Biochemist: The target is an Lrp/AsnC family transcriptional regulator from a Paracoccaceae bacterium.

Target sequence: MKPLDTLDRAILRALQRDASLSQRALADAVGLSQTACARRLAALQEAGVLTGSGARLSPDKVGLGMTVFVMVRTRHHSRDWLAEFRRVVLAIPNVIDFYRIAGDYDYLLKIVAEDMNAFDAVYQRLIERIELDTVTSFITMEAIADQRALPV

Starting minibinder: MDELDKMIDYVLEGMDMEVRSRNKNMTEEYYAADDDGNYVYGSVTPELDGDTLTLTVKLEIKIKN

A model of the two together, with the target as the first chain:
Amino acid sequence: MKPLDTLDRAILRALQRDASLSQRALADAVGLSQTACARRLAALQEAGVLTGSGARLSPDKVGLGMTVFVMVRTRHHSRDWLAEFRRVVLAIPNVIDFYRIAGDYDYLLKIVAEDMNAFDAVYQRLIERIELDTVTSFITMEAIADQRALPV
Amino acid sequence: MDELDKMIDYVLEGMDMEVRSRNKNMTEEYYAADDDGNYVYGSVTPELDGDTLTLTVKLEIKIKN
Repeated sequence: MKPLDTLDRAILRALQRDASLSQRALADAVGLSQTACARRLAALQEAGVLTGSGARLSPDKVGLGMTVFVMVRTRHHSRDWLAEFRRVVLAIPNVIDFYRIAGDYDYLLKIVAEDMNAFDAVYQRLIERIELDTVTSFITMEAIADQRALPV
Repeated sequence: MDELDKMIDYVLEGMDMEVRSRNKNMTEEYYAADDDGNYVYGSVTPELDGDTLTLTVKLEIKIKN
């Protein structure tokens, strides 16, 4: 994979600020011709550096203002059990981030819900069919910074 | 003050749900903290022996002066 150069990074920063930029506006913003910008953009997409785009939403205004980080220690480690666990988690749309982690816990989930009652409902779906050892919920009181751009 | 009460409410609500569900299988822990060094921690730990379910409940509230 070719290393990112200064102009590639400028394109990525511009797109992270506003993915709705036209190719002309993007080229102007980074000081490239439209042809040169289009060529670099295509290469970035082909290399898988750009994975997509989407809208940013206010969690509060869409009724998902409660975020809970949930750490999970699994009791079972068989291949079939882990596959079922992952399938169950991925079927729950309120789980918006899902990581396998190192240390005393095995997984970290970011769960969004309207309130603690709604969080309980998501949680019950998670544990309904899956036997876990320990689940520790870290209830966030304030989102000081969330979903910031990657520092390219 | 208001934030500590919210933290207590959130942790108690989580624990209440687990107690009422009669969870048999896993330890449940809840944690909230503020910028002043206060935190609230709660846990519900099950033990099933025959037909008897024992739920050990712990609530810790750290209040920093």

Structural biologist: Every structure and outcome here is a computed prediction, with nothing measured at the bench.

Biochemist: The first trial makes E3D, M7I, E13L and N25D in the binder. How does it fare?

Structural biologist: It scores below the starting design, which stays as the reference, our best so far. In the binder's helix, M7 rests against target M141, E3 grazes it, and E13 meets target M116. Binder loop residue N25 has a backbone hydrogen bond with target R75. The variant cannot be placed reliably, so its contacts and the responsible substitution are unknown.

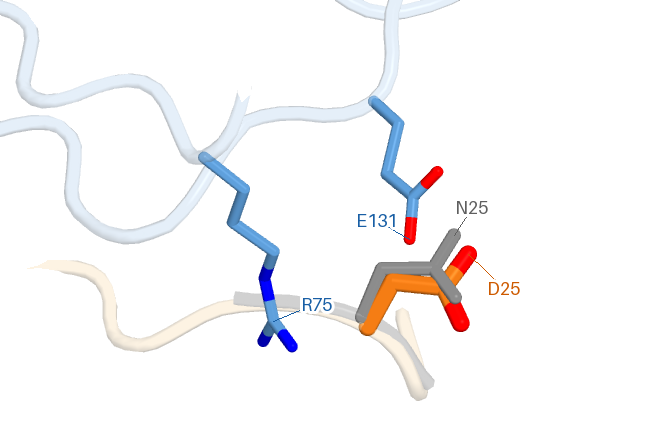
Binder N25D beside target R75 and E131, with the old side chain gray, the new one orange and target residues blue. Dashes in these pictures mark polar contacts in a single prediction; only those that persist from model to model count as bonds in the text.

Biochemist: What about V11P, E18D, E28D and Y31F?

Structural biologist: That comes out far behind in the prediction. Binder E18 and E28 both lie against target Y123, with E28 hydrogen-bonding to it. No dependable pose emerges, but the shorter aspartates may fall short of that ring, and proline could disrupt the helix.

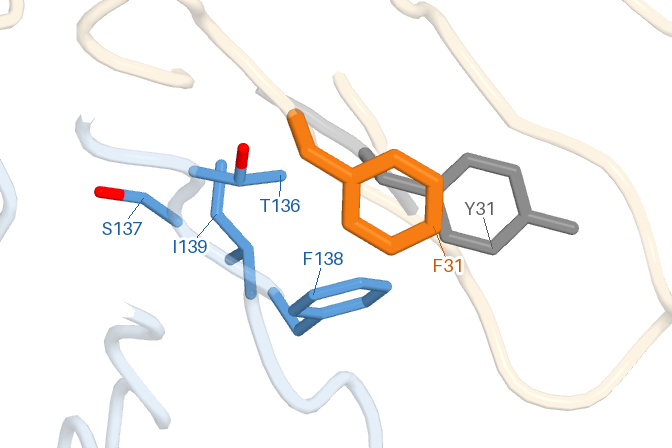
Binder Y31F, overlaid on the reference pose, near target S137, F138 and I139.

Biochemist: And M17R with E28D?

Structural biologist: A much poorer predicted binder. Binder M17 reaches from the helix to target D120 and Y123. Arginine could in principle pair with that aspartate, but there is no trustworthy pose to show it. Shortening binder E28 could equally be responsible.

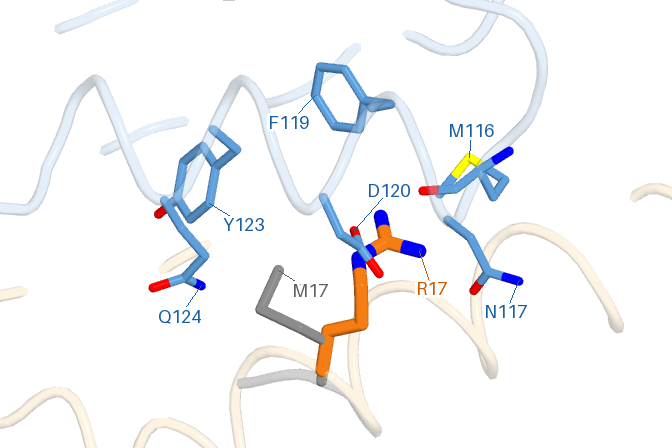
Binder M17R, overlaid on the reference pose, near target N117, D120 and Y123.

Biochemist: How do Y10E, E13I, E29A and Y31F do?

Structural biologist: They score far below the reference. Binder Y10 covers a hydrophobic patch of target M66, M116, I139 and M141, while binder E29 hydrogen-bonds to target Y105 and T136. The new arrangement is uncertain, but a charge seems ill suited to that patch, and alanine cannot make side-chain hydrogen bonds.

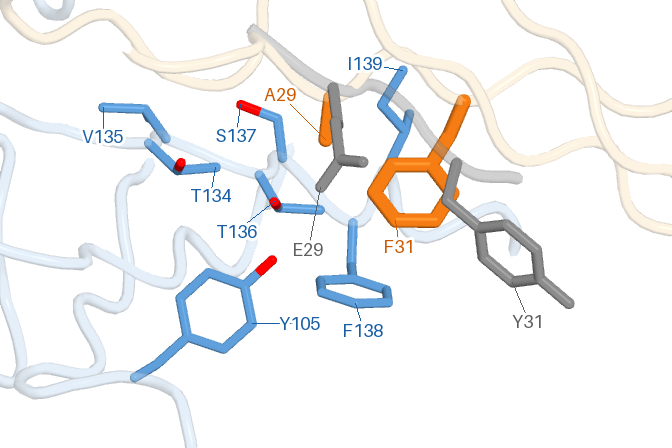
Binder E29A and Y31F, overlaid on the reference pose, near target Y105, T136 and F138.

Biochemist: What does Y31F do alone?

Structural biologist: It comes out behind in the prediction. Binder Y31 sits in a strand, pairing its backbone with target S137 and I139 and leaning on target F138. Phenylalanine removes only the hydroxyl, yet the placement becomes unreliable. The contacts do not explain why.

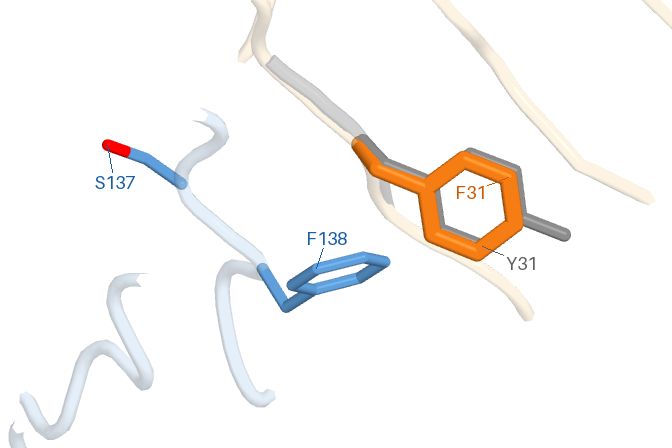
Binder Y31F beside target S137 and F138.

Biochemist: What happens with E3D, K6E, G14Y and Y31D?

Structural biologist: The design scores far below the reference. Binder K6 lies against target M141, and binder G14 just brushes target M116. With no clear pose, I can only infer that tyrosine might crowd position 14, or that aspartate at 31 gives up useful ring contact with target F138.

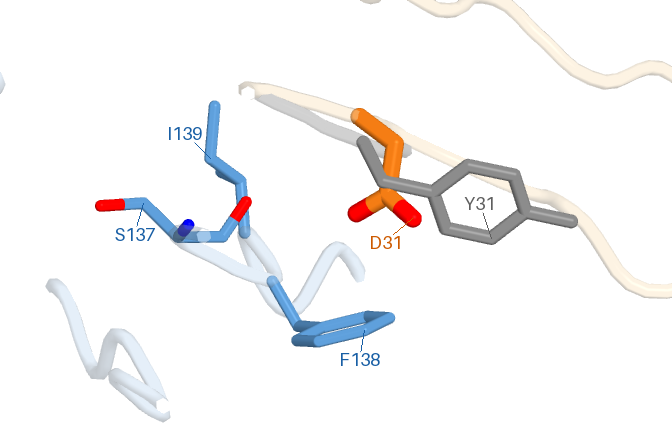
Binder Y31D, overlaid on the reference pose, near target S137, F138 and I139.

Biochemist: And E13L with Y30H?

Structural biologist: That pair makes a poorer predicted binder. Binder E13 touches target M116, and binder Y30 touches target S137. Leucine looks like a reasonable neighbor for methionine, and histidine keeps a ring, but the new contacts are unresolved and the cause stays open.

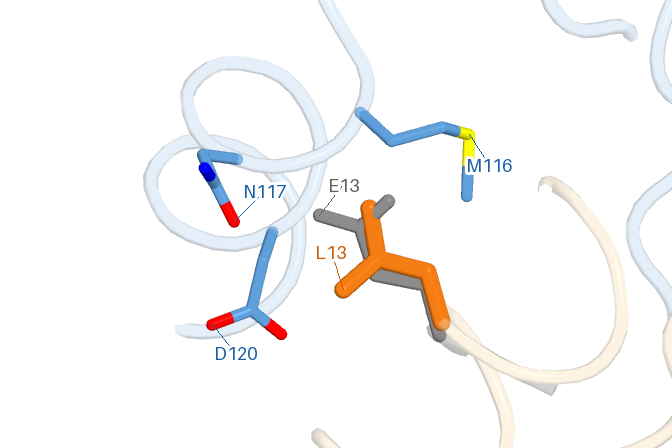
Binder E13L beside target M116, N117 and D120.

Biochemist: How about E3K, Y10Q, T27A and Y30I?

Structural biologist: It scores about level with the reference and is not carried forward. Binder K3 has no stable contact, Q10 keeps only target I139 from the hydrophobic patch, and I30 meets target I139 instead of S137. Binder A27 loses contact with target T134 but retains backbone bonds to target D133 and V135.

Elsewhere, binder E28 loses its hydrogen bond to target Y123, while binder M26 gains contact with that ring and binder Y31 with target T136. Gains may offset losses.

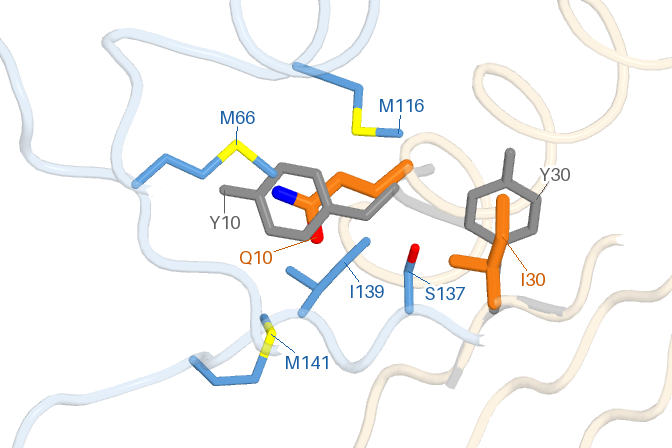
Binder Y10Q and Y30I among target M66, M116, S137, I139 and M141.

Biochemist: What comes of E29K and A32M?

Structural biologist: They fall far behind in the prediction. Both are in the binder's strand, where A32 lightly touches target I139 and M141. The variant has no settled pose. Lysine cannot accept hydrogen bonds from target Y105 and T136 as glutamate can, though methionine's bulk could also matter.

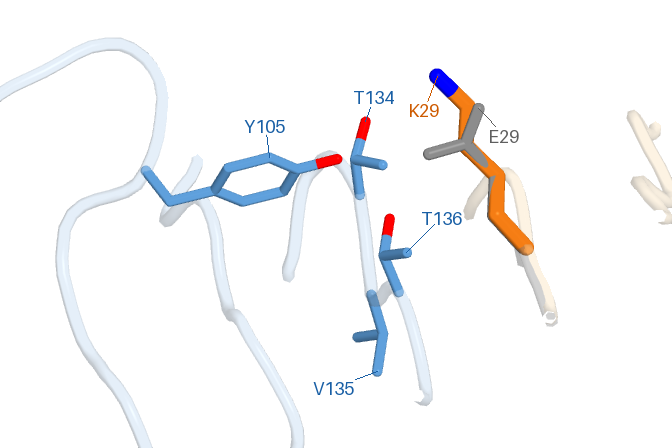
Binder E29K beside target Y105 and T136.

Biochemist: And K6R with M17F?

Structural biologist: This scores above the reference and replaces it, so both substitutions carry forward. Binder R6 still lies against target M141 and adds a hydrogen bond to its backbone. Binder F17 rests on target N117 and D120, where methionine met D120 and Y123. Binder E18 also gains a hydrogen bond to target Q124, and binder A32 settles against target M141. Arginine's reach and the flat ring may both help, but this trial cannot separate them.

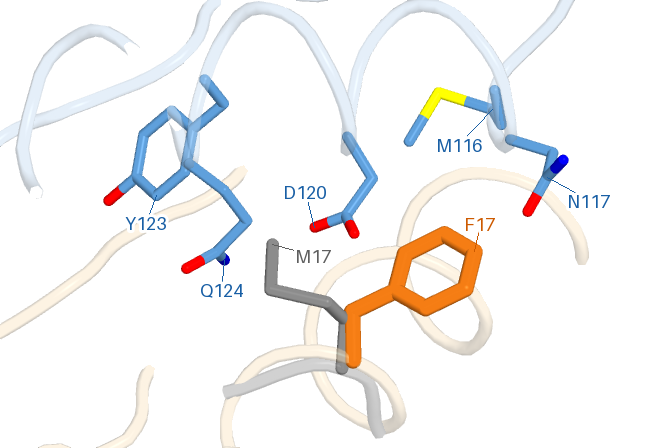
Binder M17F beside target N117, D120 and Y123.

Biochemist: From there, what do E13T, G14E, M26H and E29Y give?

Structural biologist: A much poorer predicted binder. Binder loop residue M26 nestles among target I127, L132, D133 and V135, a largely hydrophobic site that may disfavor histidine. Tyrosine at 29 could also disturb the bonds to target Y105 and T136. No reliable pose is available to check either idea.

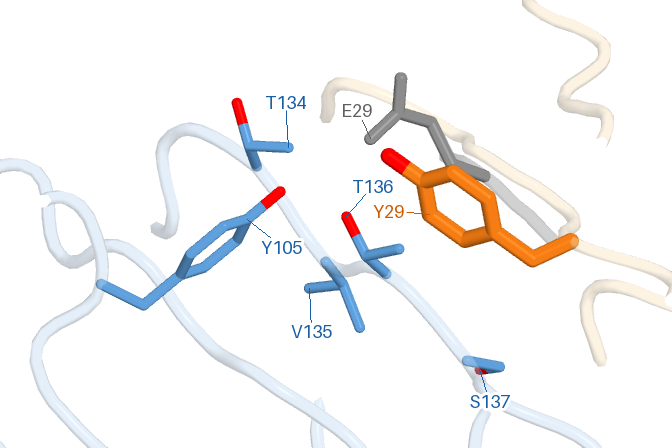
Binder E29Y, overlaid on the reference pose, near target Y105 and T136.

Biochemist: What about F17I by itself?

Structural biologist: It scores far below the reference. The binder loses the ring that lay against target N117 and D120, and its placement becomes uncertain. Hydrophobicity alone seems insufficient here, perhaps because branched isoleucine lacks the reach and flat face.

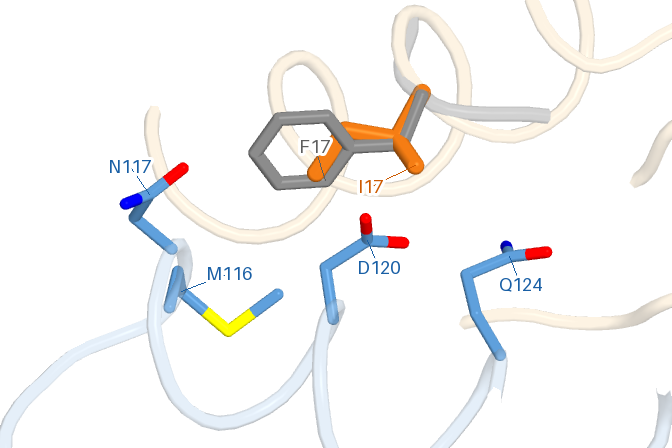
Binder F17I, overlaid on the reference pose, near target N117 and D120.

Biochemist: And Y10I, E13D, F17M and N25S?

Structural biologist: Together they come out far behind in the prediction. The binder's helix gives up both the Y10 ring on the target's hydrophobic patch and the F17 ring, while the side chain at 13, beside target M116, shortens. Thinner packing is plausible, although the new contacts cannot be read.

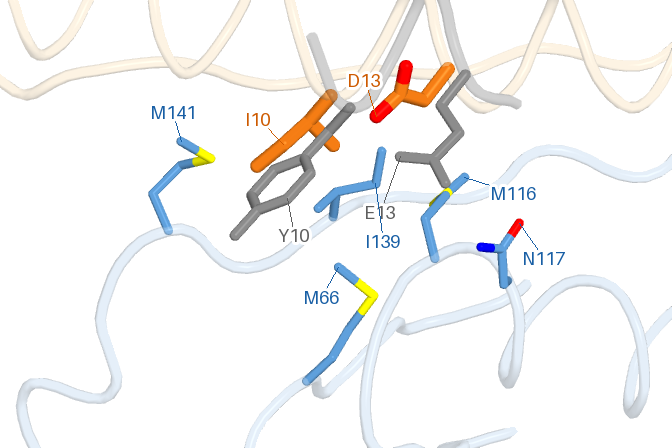
Binder Y10I and E13D among target M66, M116, I139 and M141.

Biochemist: How does V11Y with E29K fare?

Structural biologist: It is a far poorer predicted binder. Binder V11 only skims target I139, and tyrosine may not fit there. Lysine at 29 again accompanies an undefined pose, which suggests it suits target Y105 and T136 badly, but neither trial isolates it.

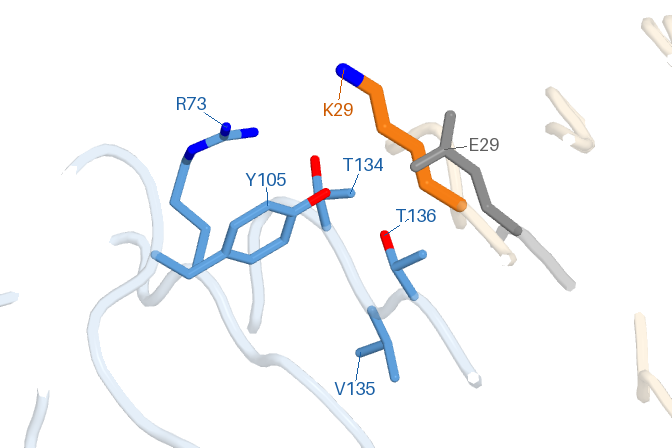
Binder E29K, overlaid on the reference pose, near target R73, Y105 and T136.

Biochemist: What about E29Q and A33E?

Structural biologist: The pair scores below the reference. Binder Q29 keeps the backbone pairing with target V135 and S137 and the hydrogen bond to T136, but loses the one to target Y105. Position 33 still only grazes target M141, and binder R6 loses its bond to that residue's backbone. Glutamate may be the better acceptor for the target's hydroxyls, though A33E could contribute.

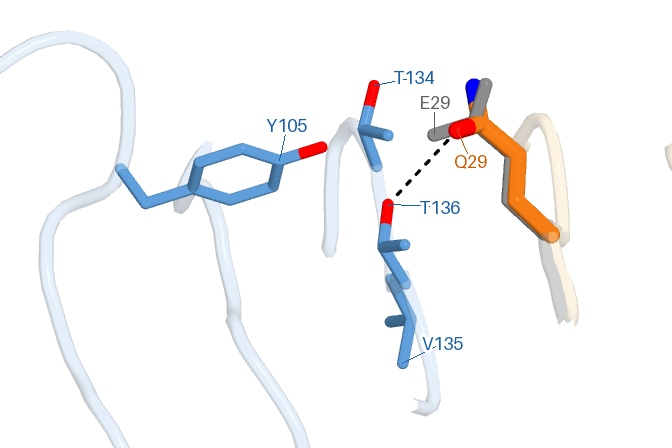
Binder E29Q beside target Y105 and T136.

Biochemist: And E18T alone?

Structural biologist: It comes out ahead in the prediction and becomes the reference. Binder E18 touched target Y123 and hydrogen-bonded to target Q124, but sat close to the negative charge of target D120. Threonine makes no lasting contact, and binder Y30 loses a contact with target I139. Relief of charge repulsion probably outweighs those losses.

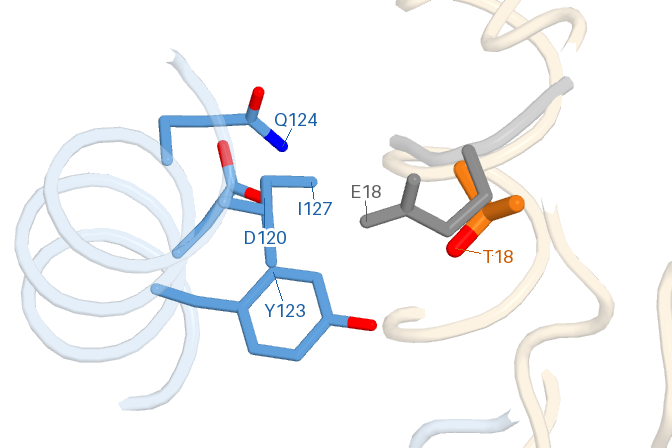
Binder E18T beside target D120, Y123 and Q124.

Biochemist: What do D9S, M26I, T27I and E28H do?

Structural biologist: They give a better predicted binder, and all carry forward. Binder position 9 has no persistent target contact before or after. Binder I26 stays against target I127, L132 and V135, exchanging D133 for T134. Binder I27 preserves the backbone pairing and contact with target T134, and binder H28 keeps the hydrogen bond and packing with target Y123. Isoleucine's preference for extended backbones may help, as may shedding negative charge, but no single substitution can take the credit.

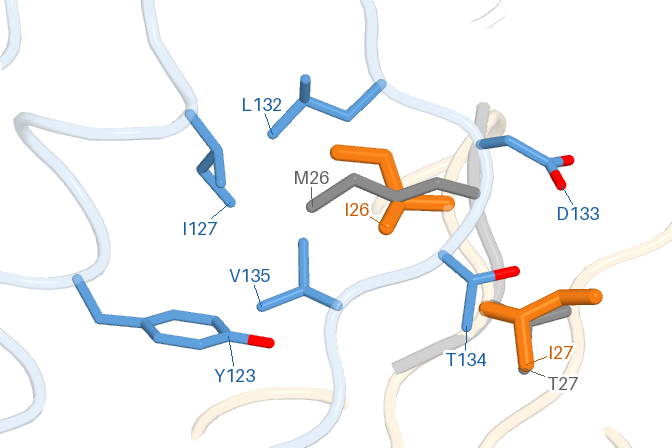
Binder M26I and T27I among target I127, L132, T134 and V135.

Biochemist: And F17H?

Structural biologist: It scores below the reference, so phenylalanine stays. Binder H17 still touches target D120 and trades packing on target N117 for a hydrogen bond. That bond apparently does not make up for a smaller, more polar ring.

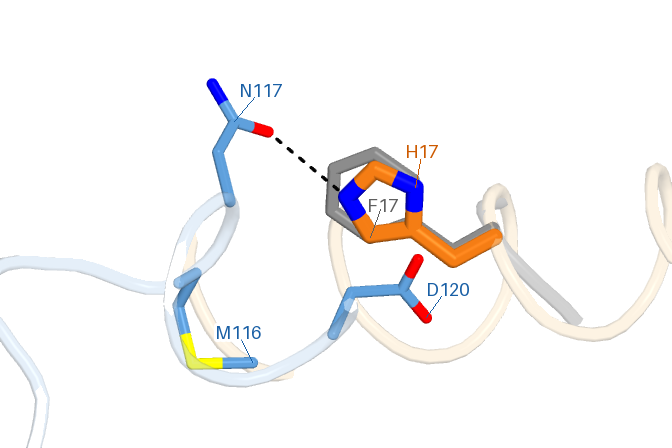
Binder F17H beside target M116, N117 and D120.

Biochemist: Which design is best overall?

Structural biologist: The one carrying K6R, D9S, M17F, E18T, M26I, T27I and E28H. It scores far above the start, with a confidently predicted interface.

Its sequence: MDELDRMISYVLEGMDFTVRSRNKNIIHEYYAADDDGNYVYGSVTPELDGDTLTLTVKLEIKIKN

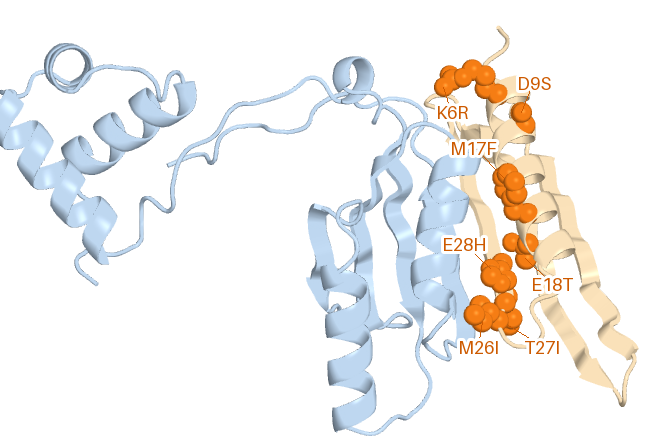
The final complex, with the target pale blue, the binder pale orange and side chains that differ from the start as orange spheres.

Biochemist: So what does this target want from a binder?

Structural biologist: The predictions favor a strand whose positions 27, 29 and 31 pair backbone to backbone with target D133, V135, S137 and I139. Along it, they favor glutamate at 29 for target Y105 and T136, tyrosine at 31 against target F138, and a hydrogen-bonding partner at 28 for target Y123. Just before it, a hydrophobic residue at 26 suits target I127 and L132.

On the binder's helix, they favor phenylalanine at 17 and a small neutral residue at 18. Binder R6, M7 and Y10 cover the patch around target M141, although glutamine at 10 is tolerated in one combination.

Single substitutions argue against isoleucine or histidine at 17, phenylalanine at 31, and glutamate at 18 near target D120. Replacing binder E29 also looks unfavorable, though that evidence comes entirely from combined substitutions.